The target is a bacterial ATP-binding protein, with this sequence: MKELTIDATIENIGKVTAFVDEQLEQLNCPLKAQMQIDIAIDELFGNIAHYAYNPETGPATVRVDVLQEPLSVVVTFIDNGIAYDPLAREDPNVALTAQEREIGGLGIYIVKKSMDEISYEYKDGQNILRIKKELLD

The starting design is an 89-residue minibinder: MKKKKLSEDDEDLIEKIEELLDEIEEFMESLGFIKDKKLARRIFKDLKLARRMLEHPEIFDVDKDDLEEMLEMFEEIRKEIRKRAKKEQ

Computed backbone of the complex, before any changes:
Amino acid sequence: MKELTIDATIENIGKVTAFVDEQLEQLNCPLKAQMQIDIAIDELFGNIAHYAYNPETGPATVRVDVLQEPLSVVVTFIDNGIAYDPLAREDPNVALTAQEREIGGLGIYIVKKSMDEISYEYKDGQNILRIKKELLD
Amino acid sequence: MKKKKLSEDDEDLIEKIEELLDEIEEFMESLGFIKDKKLARRIFKDLKLARRMLEHPEIFDVDKDDLEEMLEMFEEIRKEIRKRAKKEQ
Repeated sequence: MKELTIDATIENIGKVTAFVDEQLEQLNCPLKAQMQIDIAIDELFGNIAHYAYNPETGPATVRVDVLQEPLSVVVTFIDNGIAYDPLAREDPNVALTAQEREIGGLGIYIVKKSMDEISYEYKDGQNILRIKKELLD
Repeated sequence: MKKKKLSEDDEDLIEKIEELLDEIEEFMESLGFIKDKKLARRIFKDLKLARRMLEHPEIFDVDKDDLEEMLEMFEEIRKEIRKRAKKEQ
């Protein structure tokens, strides 16, 4: 298990991706799975950057766990911002128009398709989002 | 129910989606949505992702259901862009 705590900004997505990719490479993660996880990081960390602390900034923690039987990677995103469930159809900022809520969502669509598990929990003032990807063909 | 990988019959659907992406991108570059920068950013992100999915369907296991979902999503985006362009004249 390794963690990175960093400001949740779009500019920092590359650092998060590099942190996770380093660990995936040590596991000999298949390229397809790595690319799918990278896209999930871009979408999920990007959501934290846009929504969790807006208009301010704040930190997020990215945790990588390795499971066995089957060999799997679990990536956990934790922030202390406003409760925001990216898996819900409604935006937690309910002031946004219905058209804005209906427009987009391809990122979350493909993340849900490509990850073996995805879950969200709000607990003890934290948003906790977890994805799991099995690394076996 | 059996899902099929992309076939020659799906090429027409892919082309239709690509033309729609091109149309939306041209609108975004020339008019309309540049005033709402947050929405514009979301649309450009989806455009970029869609092109990656079409270019490398094997990475995302893109099937016909995914193409139909993409078409529906981007048809709604085009409708919203056109609606907002009218309002901001």

All structures and outcomes here come from a structure prediction model, not from measurement, and real binding may differ.

What happens when the binder's third helix takes D66E, M73W and E80G? D66 bonds to target Y109 and K113, M73 lies against target G105, L106 and Y109, and E80 rests on target I103. Predicted affinity falls, and the starting design remains the running best. E66 keeps its bonds, but W73 meets target E102 instead, G80 has almost no contact, and the binder shifts. The bulky tryptophan may fit poorly, though the glycine could also contribute.

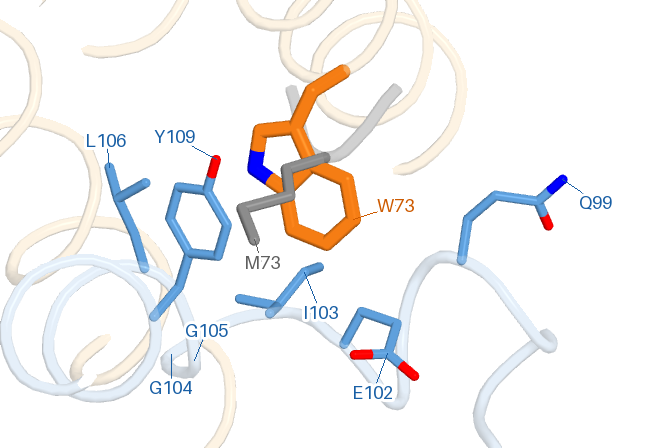
M73W beside target E102, G105, L106 and Y109, with the old side chain gray, the new one orange and target residues blue. These views use one predicted model apiece and draw its polar contacts as dashes; the description keeps to bonds found in a majority of the models.

How does the binder fare with E11L, K38D and R41F? E11, in the first helix, has no lasting target contact. In the second helix, K38 grazes target H50, Y51 and N54, and R41 grazes H50. This variant is expected to enhance affinity and becomes the running best. D38 hydrogen-bonds to target H50 and Y51, F41 lies against H50, and L11 stays off the interface. A short acceptor and an aromatic ring plausibly suit these target rings better than long, flexible cations, although no mutation is tested alone.

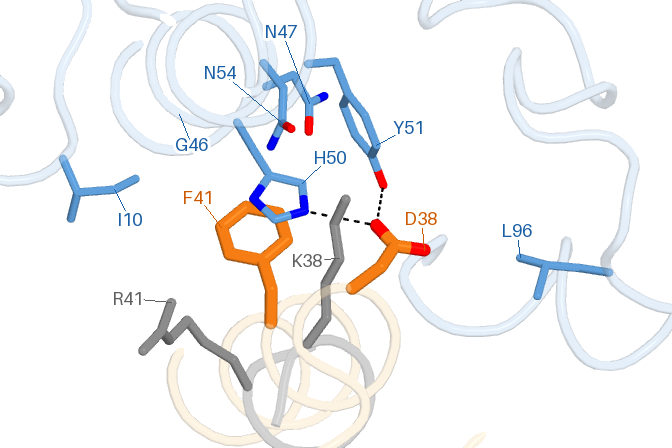
K38D and R41F near target H50, Y51 and N54.

What follows from D38L, E69R and E80S? Binder D38 holds its new hydrogen bonds, while E69 leans on target Y109 and E80 on target E100 and I103. The variant is predicted to be damaging and is dropped. L38 touches target Y51 without bonding, R69 gains a salt bridge to target E102, and S80 only skims the surface. Lost bonds at 38 or lost coverage at 80 may outweigh the new bridge.

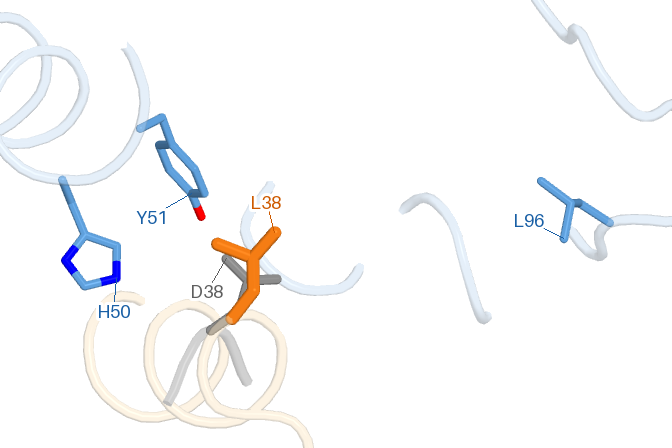
D38L beside target H50 and Y51.

Consider R52Q, D66M and M73V: which way does the prediction go? Binder R52 touches target I39 and pairs with target D42, D66 bonds to target Y109 and K113, and M73 contacts target L106 and Y109. Predicted affinity is about unchanged, so the running best stands. Q52 and V73 make little contact, while M66 settles against target Y109 and I110. Nonpolar packing at 66 may make up for the lost polar bonds.

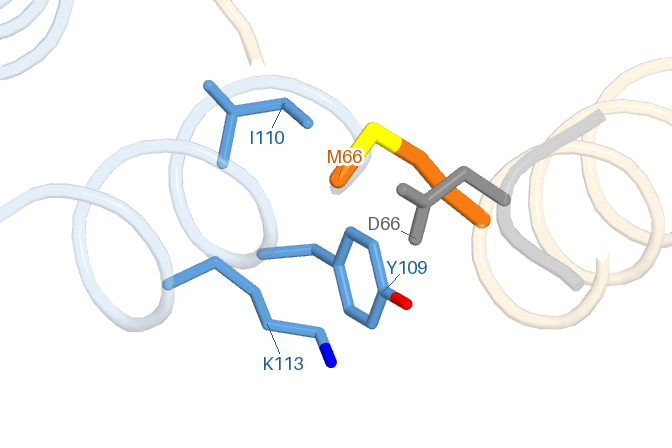
D66M with target Y109, I110 and K113.

What do K45N, R52I and I59V do? Binder K45 bridges to target E43 and bonds to the backbone of target G104, and R52 meets target I39 and D42. In the binder loop, I59 touches target M35 and bonds through its backbone to target Q36. The mutations are predicted to be tolerated, but are not kept. N45 hydrogen-bonds to target E43, I52 still covers target I39, and V59 preserves the isoleucine's contacts. Neither original salt bridge seems essential, though binder K48 now pairs with target D42.

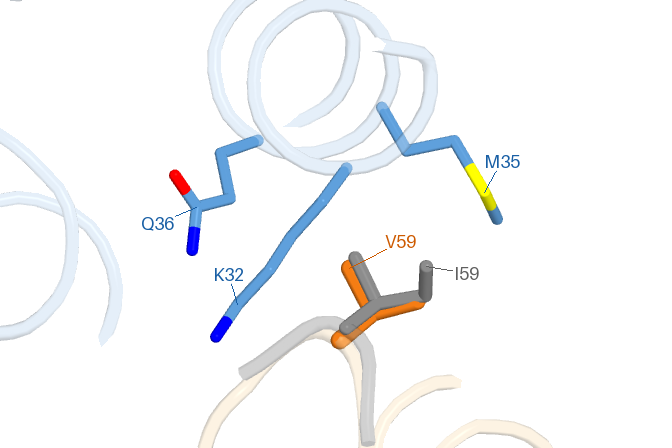
I59V near target K32, M35 and Q36.

How do F41L, A50E and F60Y compare with the running best? Binder F41 rests on target H50, A50 in the second helix just reaches target L106, and loop residue F60 sits against target Q36, I39 and I110. Predicted affinity falls sharply, and the variant is discarded. The model cannot place this binder reliably, so there are no contacts to interpret. A larger, charged residue beside target L106 is one suspect, and a hydroxyl added near the target isoleucines is another.

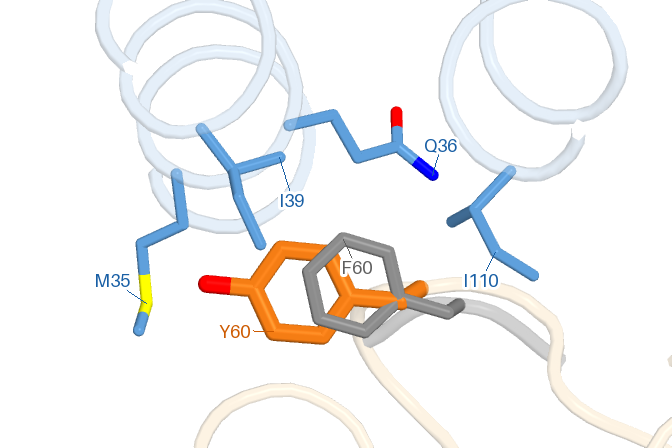
F60Y with target M35, Q36, I39 and I110.

What is the effect of combining D38L, R42I and F60I? Binder D38 bonds to target H50 and Y51. R42 lies along target I103 and G104 and bonds to that loop's backbone, while F60 contacts target Q36, I39 and I110. Little change in affinity is expected, and the running best stays. L38 touches target Y51, I42 touches target I103, and I60 meets target I110 and K113. Nonpolar contact apparently suffices here, which weakens the case against D38L in its earlier variant.

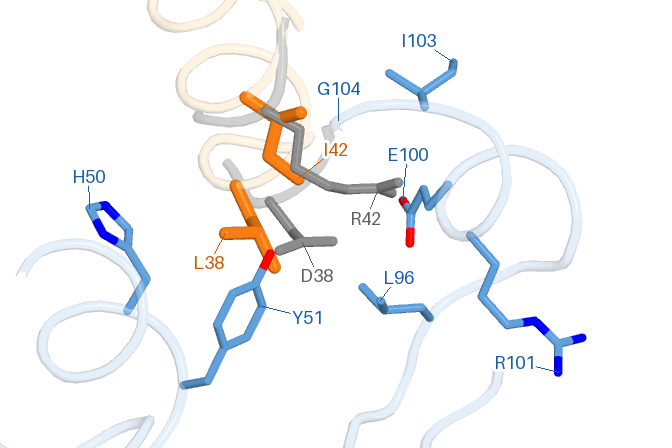
R42I and D38L with target H50, Y51, E100, I103 and G104.

Where do K45G, D66S and E80Q lead? Binder K45 engages target E43 and G104, D66 engages target Y109 and K113, and E80 touches target I103 and the like-charged E100. This variant is expected to reduce affinity and is set aside. Q80 still reaches target I103, but G45 and S66 lose steady contact. The tolerated N45 and M66 each kept a partner, so losing contact altogether is the likelier problem. Glycine may also weaken the helix.

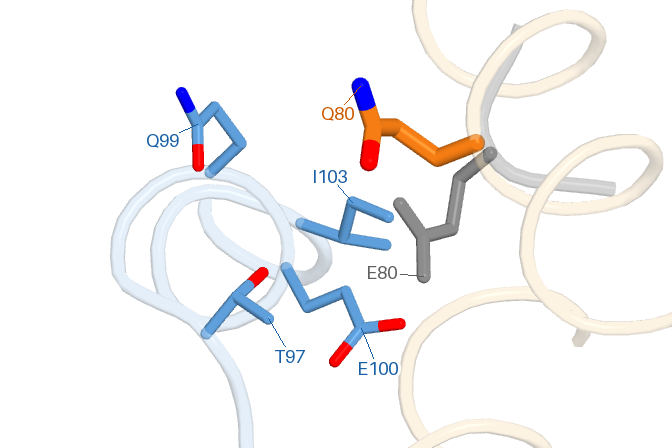
E80Q near target Q99, E100 and I103.

And if the binder carries A50L, I59Q and D66N? A50 grazes target L106, I59 holds target M35 and Q36, and D66 bonds to target Y109 and K113. The result is a large drop in predicted affinity, and nothing is kept. L50 adds no real packing, Q59 touches target L31 and M35 but loses the backbone bond, and N66 disengages. Binder M53 and F60 also lose hydrophobic contacts, perhaps because leucine crowds position 50.

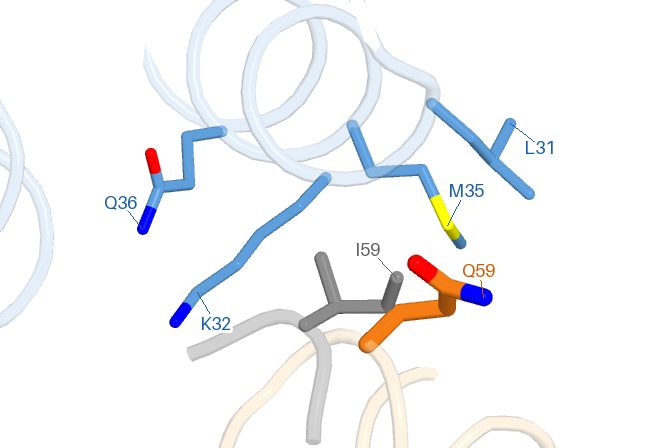
I59Q with target L31, K32, M35 and Q36.

What comes of I43V, A50G and I77L? Binder I43 and A50 lightly touch target I103 and L106 respectively, and I77 in the third helix packs against I103. Predicted affinity holds about level, leaving the running best in place. Each replacement makes much the same contact as before. These conservative changes add no bulk, and position 50 appears to accept a smaller residue.

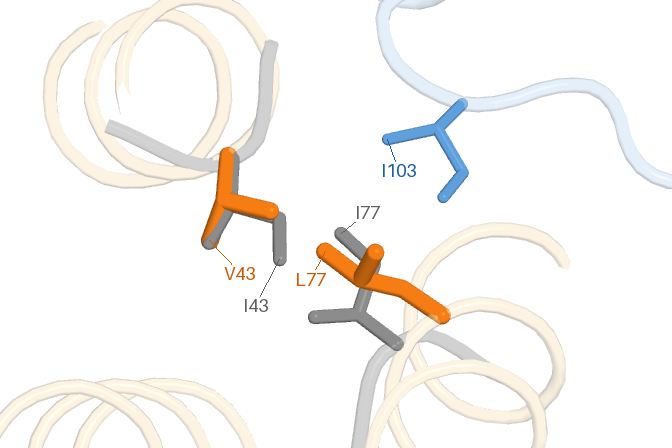
I77L and I43V around target I103.

How does the interface respond to M53R, E76Y and R84H? Binder M53 covers target L106 and I110. In the third helix, E76 hydrogen-bonds to target Q99 and R84 forms a salt bridge with target E100. The variant is predicted to be severely damaging and goes no further. Y76 spreads over target Q99, E100 and I103, but R53 loses L106 and H84 loses the bridge. Putting a charge on the hydrophobic patch at 53 is a plausible cause, though not an isolated one.

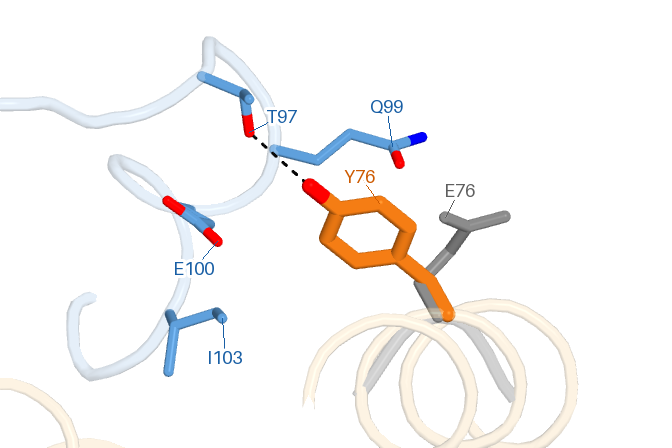
E76Y near target Q99, E100 and I103, with the old binder laid onto the new pose.

What about R42F, L49Y and M53I, all in the second helix? Binder R42 bonds to the backbone of target E100 and I103, L49 sits against target I39, L106 and G107, and M53 covers target L106 and I110. Predicted affinity falls, so the running best is retained. F42 reaches target H50 and Y51, Y49 adds hydrogen bonds to target D42 and E43, and I53 keeps the methionine's partners. These gains do not explain the result. The rings may displace neighbours, since binder D38 loses its bond to target Y51 and binder R52 loses its salt bridge.

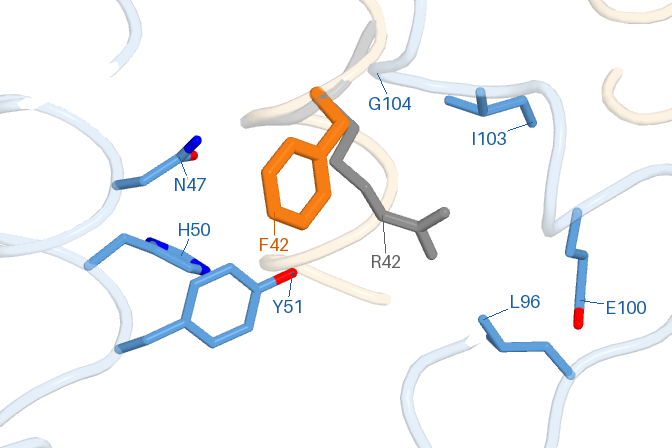
R42F among target H50, Y51, E100, I103 and G104.

What would you expect from F27R, M73L and E76L? Binder F27, in the first helix, has no lasting target contact, M73 touches target L106 and Y109, and E76 bonds to target Q99. Predicted affinity rises, and this variant becomes the running best. L76 lies against target Q99 and I103, L73 makes only light contact, and R27 stays off the interface. Binder K45 also gains a hydrogen bond to target N47. Replacing an acid with leucine beside this partly acidic, partly hydrophobic target region may help, but the three mutations share the credit.

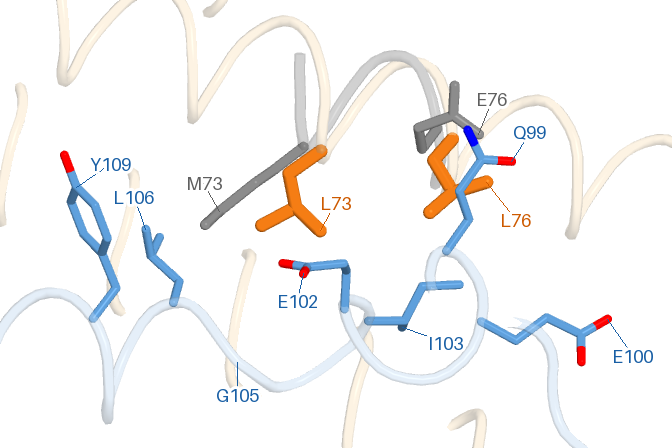
M73L and E76L with target Q99, E102, I103, L106 and Y109.

How do R52I, I59V and E80V fare on this new background? Binder R52 meets target I39 and D42, I59 meets target K32, M35 and Q36, and E80 touches target I103 near the like-charged E100. They are predicted to be tolerated, without displacing the running best. I52 keeps target I39, V59 keeps target M35 and the backbone bond, and V80 contacts target E100 and I103. Packing seems to matter more than charge at these sites.

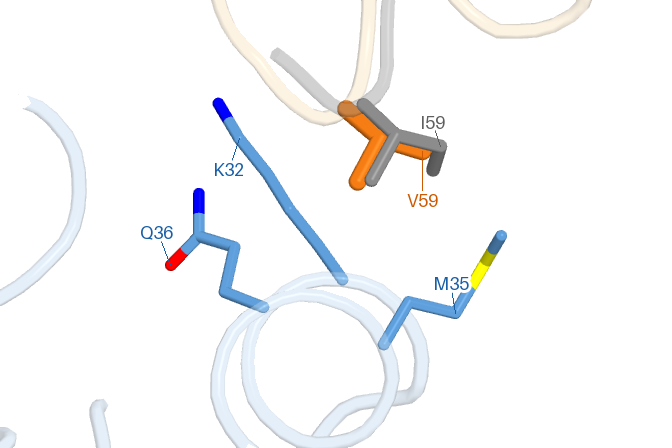
I59V beside target K32, M35 and Q36.

What results from A50L, R52M and I59S? Binder A50 grazes target L106, R52 engages target I39 and D42, and I59 contacts target K32, M35 and Q36. The variant is expected to reduce affinity greatly and is rejected. L50 now presses against target L106 and M52 keeps target I39, but S59 loses the backbone bond, and binder L49, F60 and D66 lose contacts too. Crowding at 50 and a loosened loop are both plausible, and these variants cannot separate them.

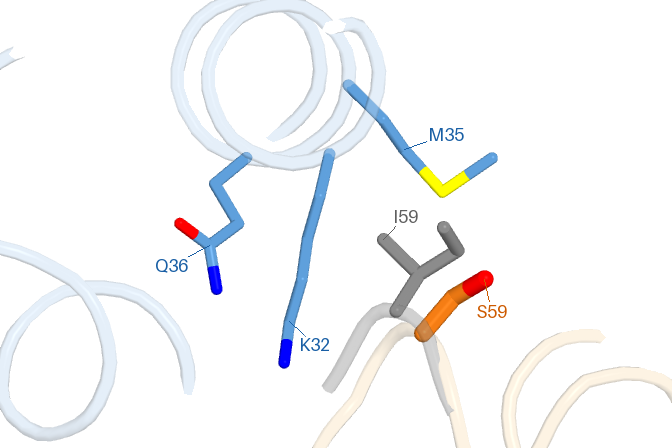
I59S near target K32, M35 and Q36.

What does the model make of R52W, I59E and F60Y? Binder R52 and I59 have the partners just described, while F60 covers target I39 and I110 and bonds through its backbone to target K113. The combination is predicted to be damaging and is not carried forward. W52 touches target D38 and I39, E59 loses the bond to target Q36, and Y60 leaves target I110 and K113 for M35. With A50 untouched, this suggests that added polarity in the loop is itself costly, although the tryptophan may contribute.

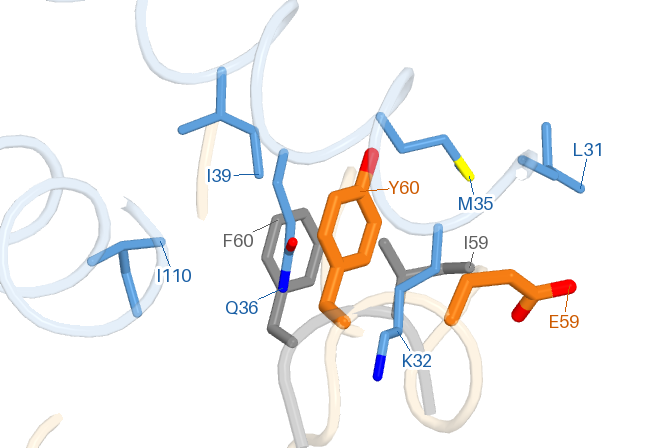
F60Y and I59E with target M35, Q36, I39 and I110.

The best design overall carries E11L, F27R, K38D, R41F, M73L and E76L. It is expected to bind more strongly than the start, and its interface is modelled with confidence: MKKKKLSEDDLDLIEKIEELLDEIEERMESLGFIKDKDLAFRIFKDLKLARRMLEHPEIFDVDKDDLEEMLELFELIRKEIRKRAKKEQ

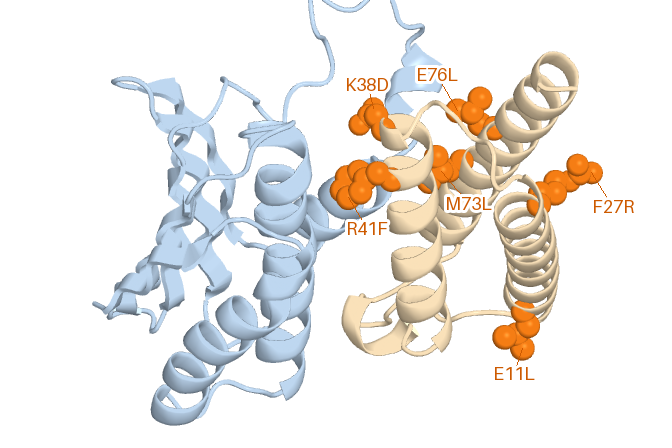
The final complex, with the target pale blue, the binder pale orange and side chains that differ from the start as orange spheres.

The predictions favor a binder that covers the target's hydrophobic I39, I103, L106 and I110 with moderately sized nonpolar side chains. Binder L49, M53, F60 and F74 cover the patch formed by target I39, L106 and I110, while binder L39, L76 and I77 surround target I103. Position 59 does best with isoleucine or valine, which preserve the backbone bond to target Q36, and position 60 with phenylalanine or isoleucine. Position 50 favors alanine or glycine.

Around this core, the best design sets D38 and F41 against target H50 and Y51, and bonds R42 and D46 to the backbone around target G104. Position 45 favors a polar side chain that reaches target E43. Position 66 favors aspartate bonding to target Y109 and K113, or methionine packing against Y109. Position 52 can give up its charge.

Best avoided are larger residues at 50, a charge at 53, polar replacements at 59 and 60, and side chains that lose contact at 45 or 66. Large aromatics at 42, 49, 52, 73 and 76 appear only in variants with lower predicted affinity, even when they add contacts. Because the mutations come in groups, each of these preferences remains an inference.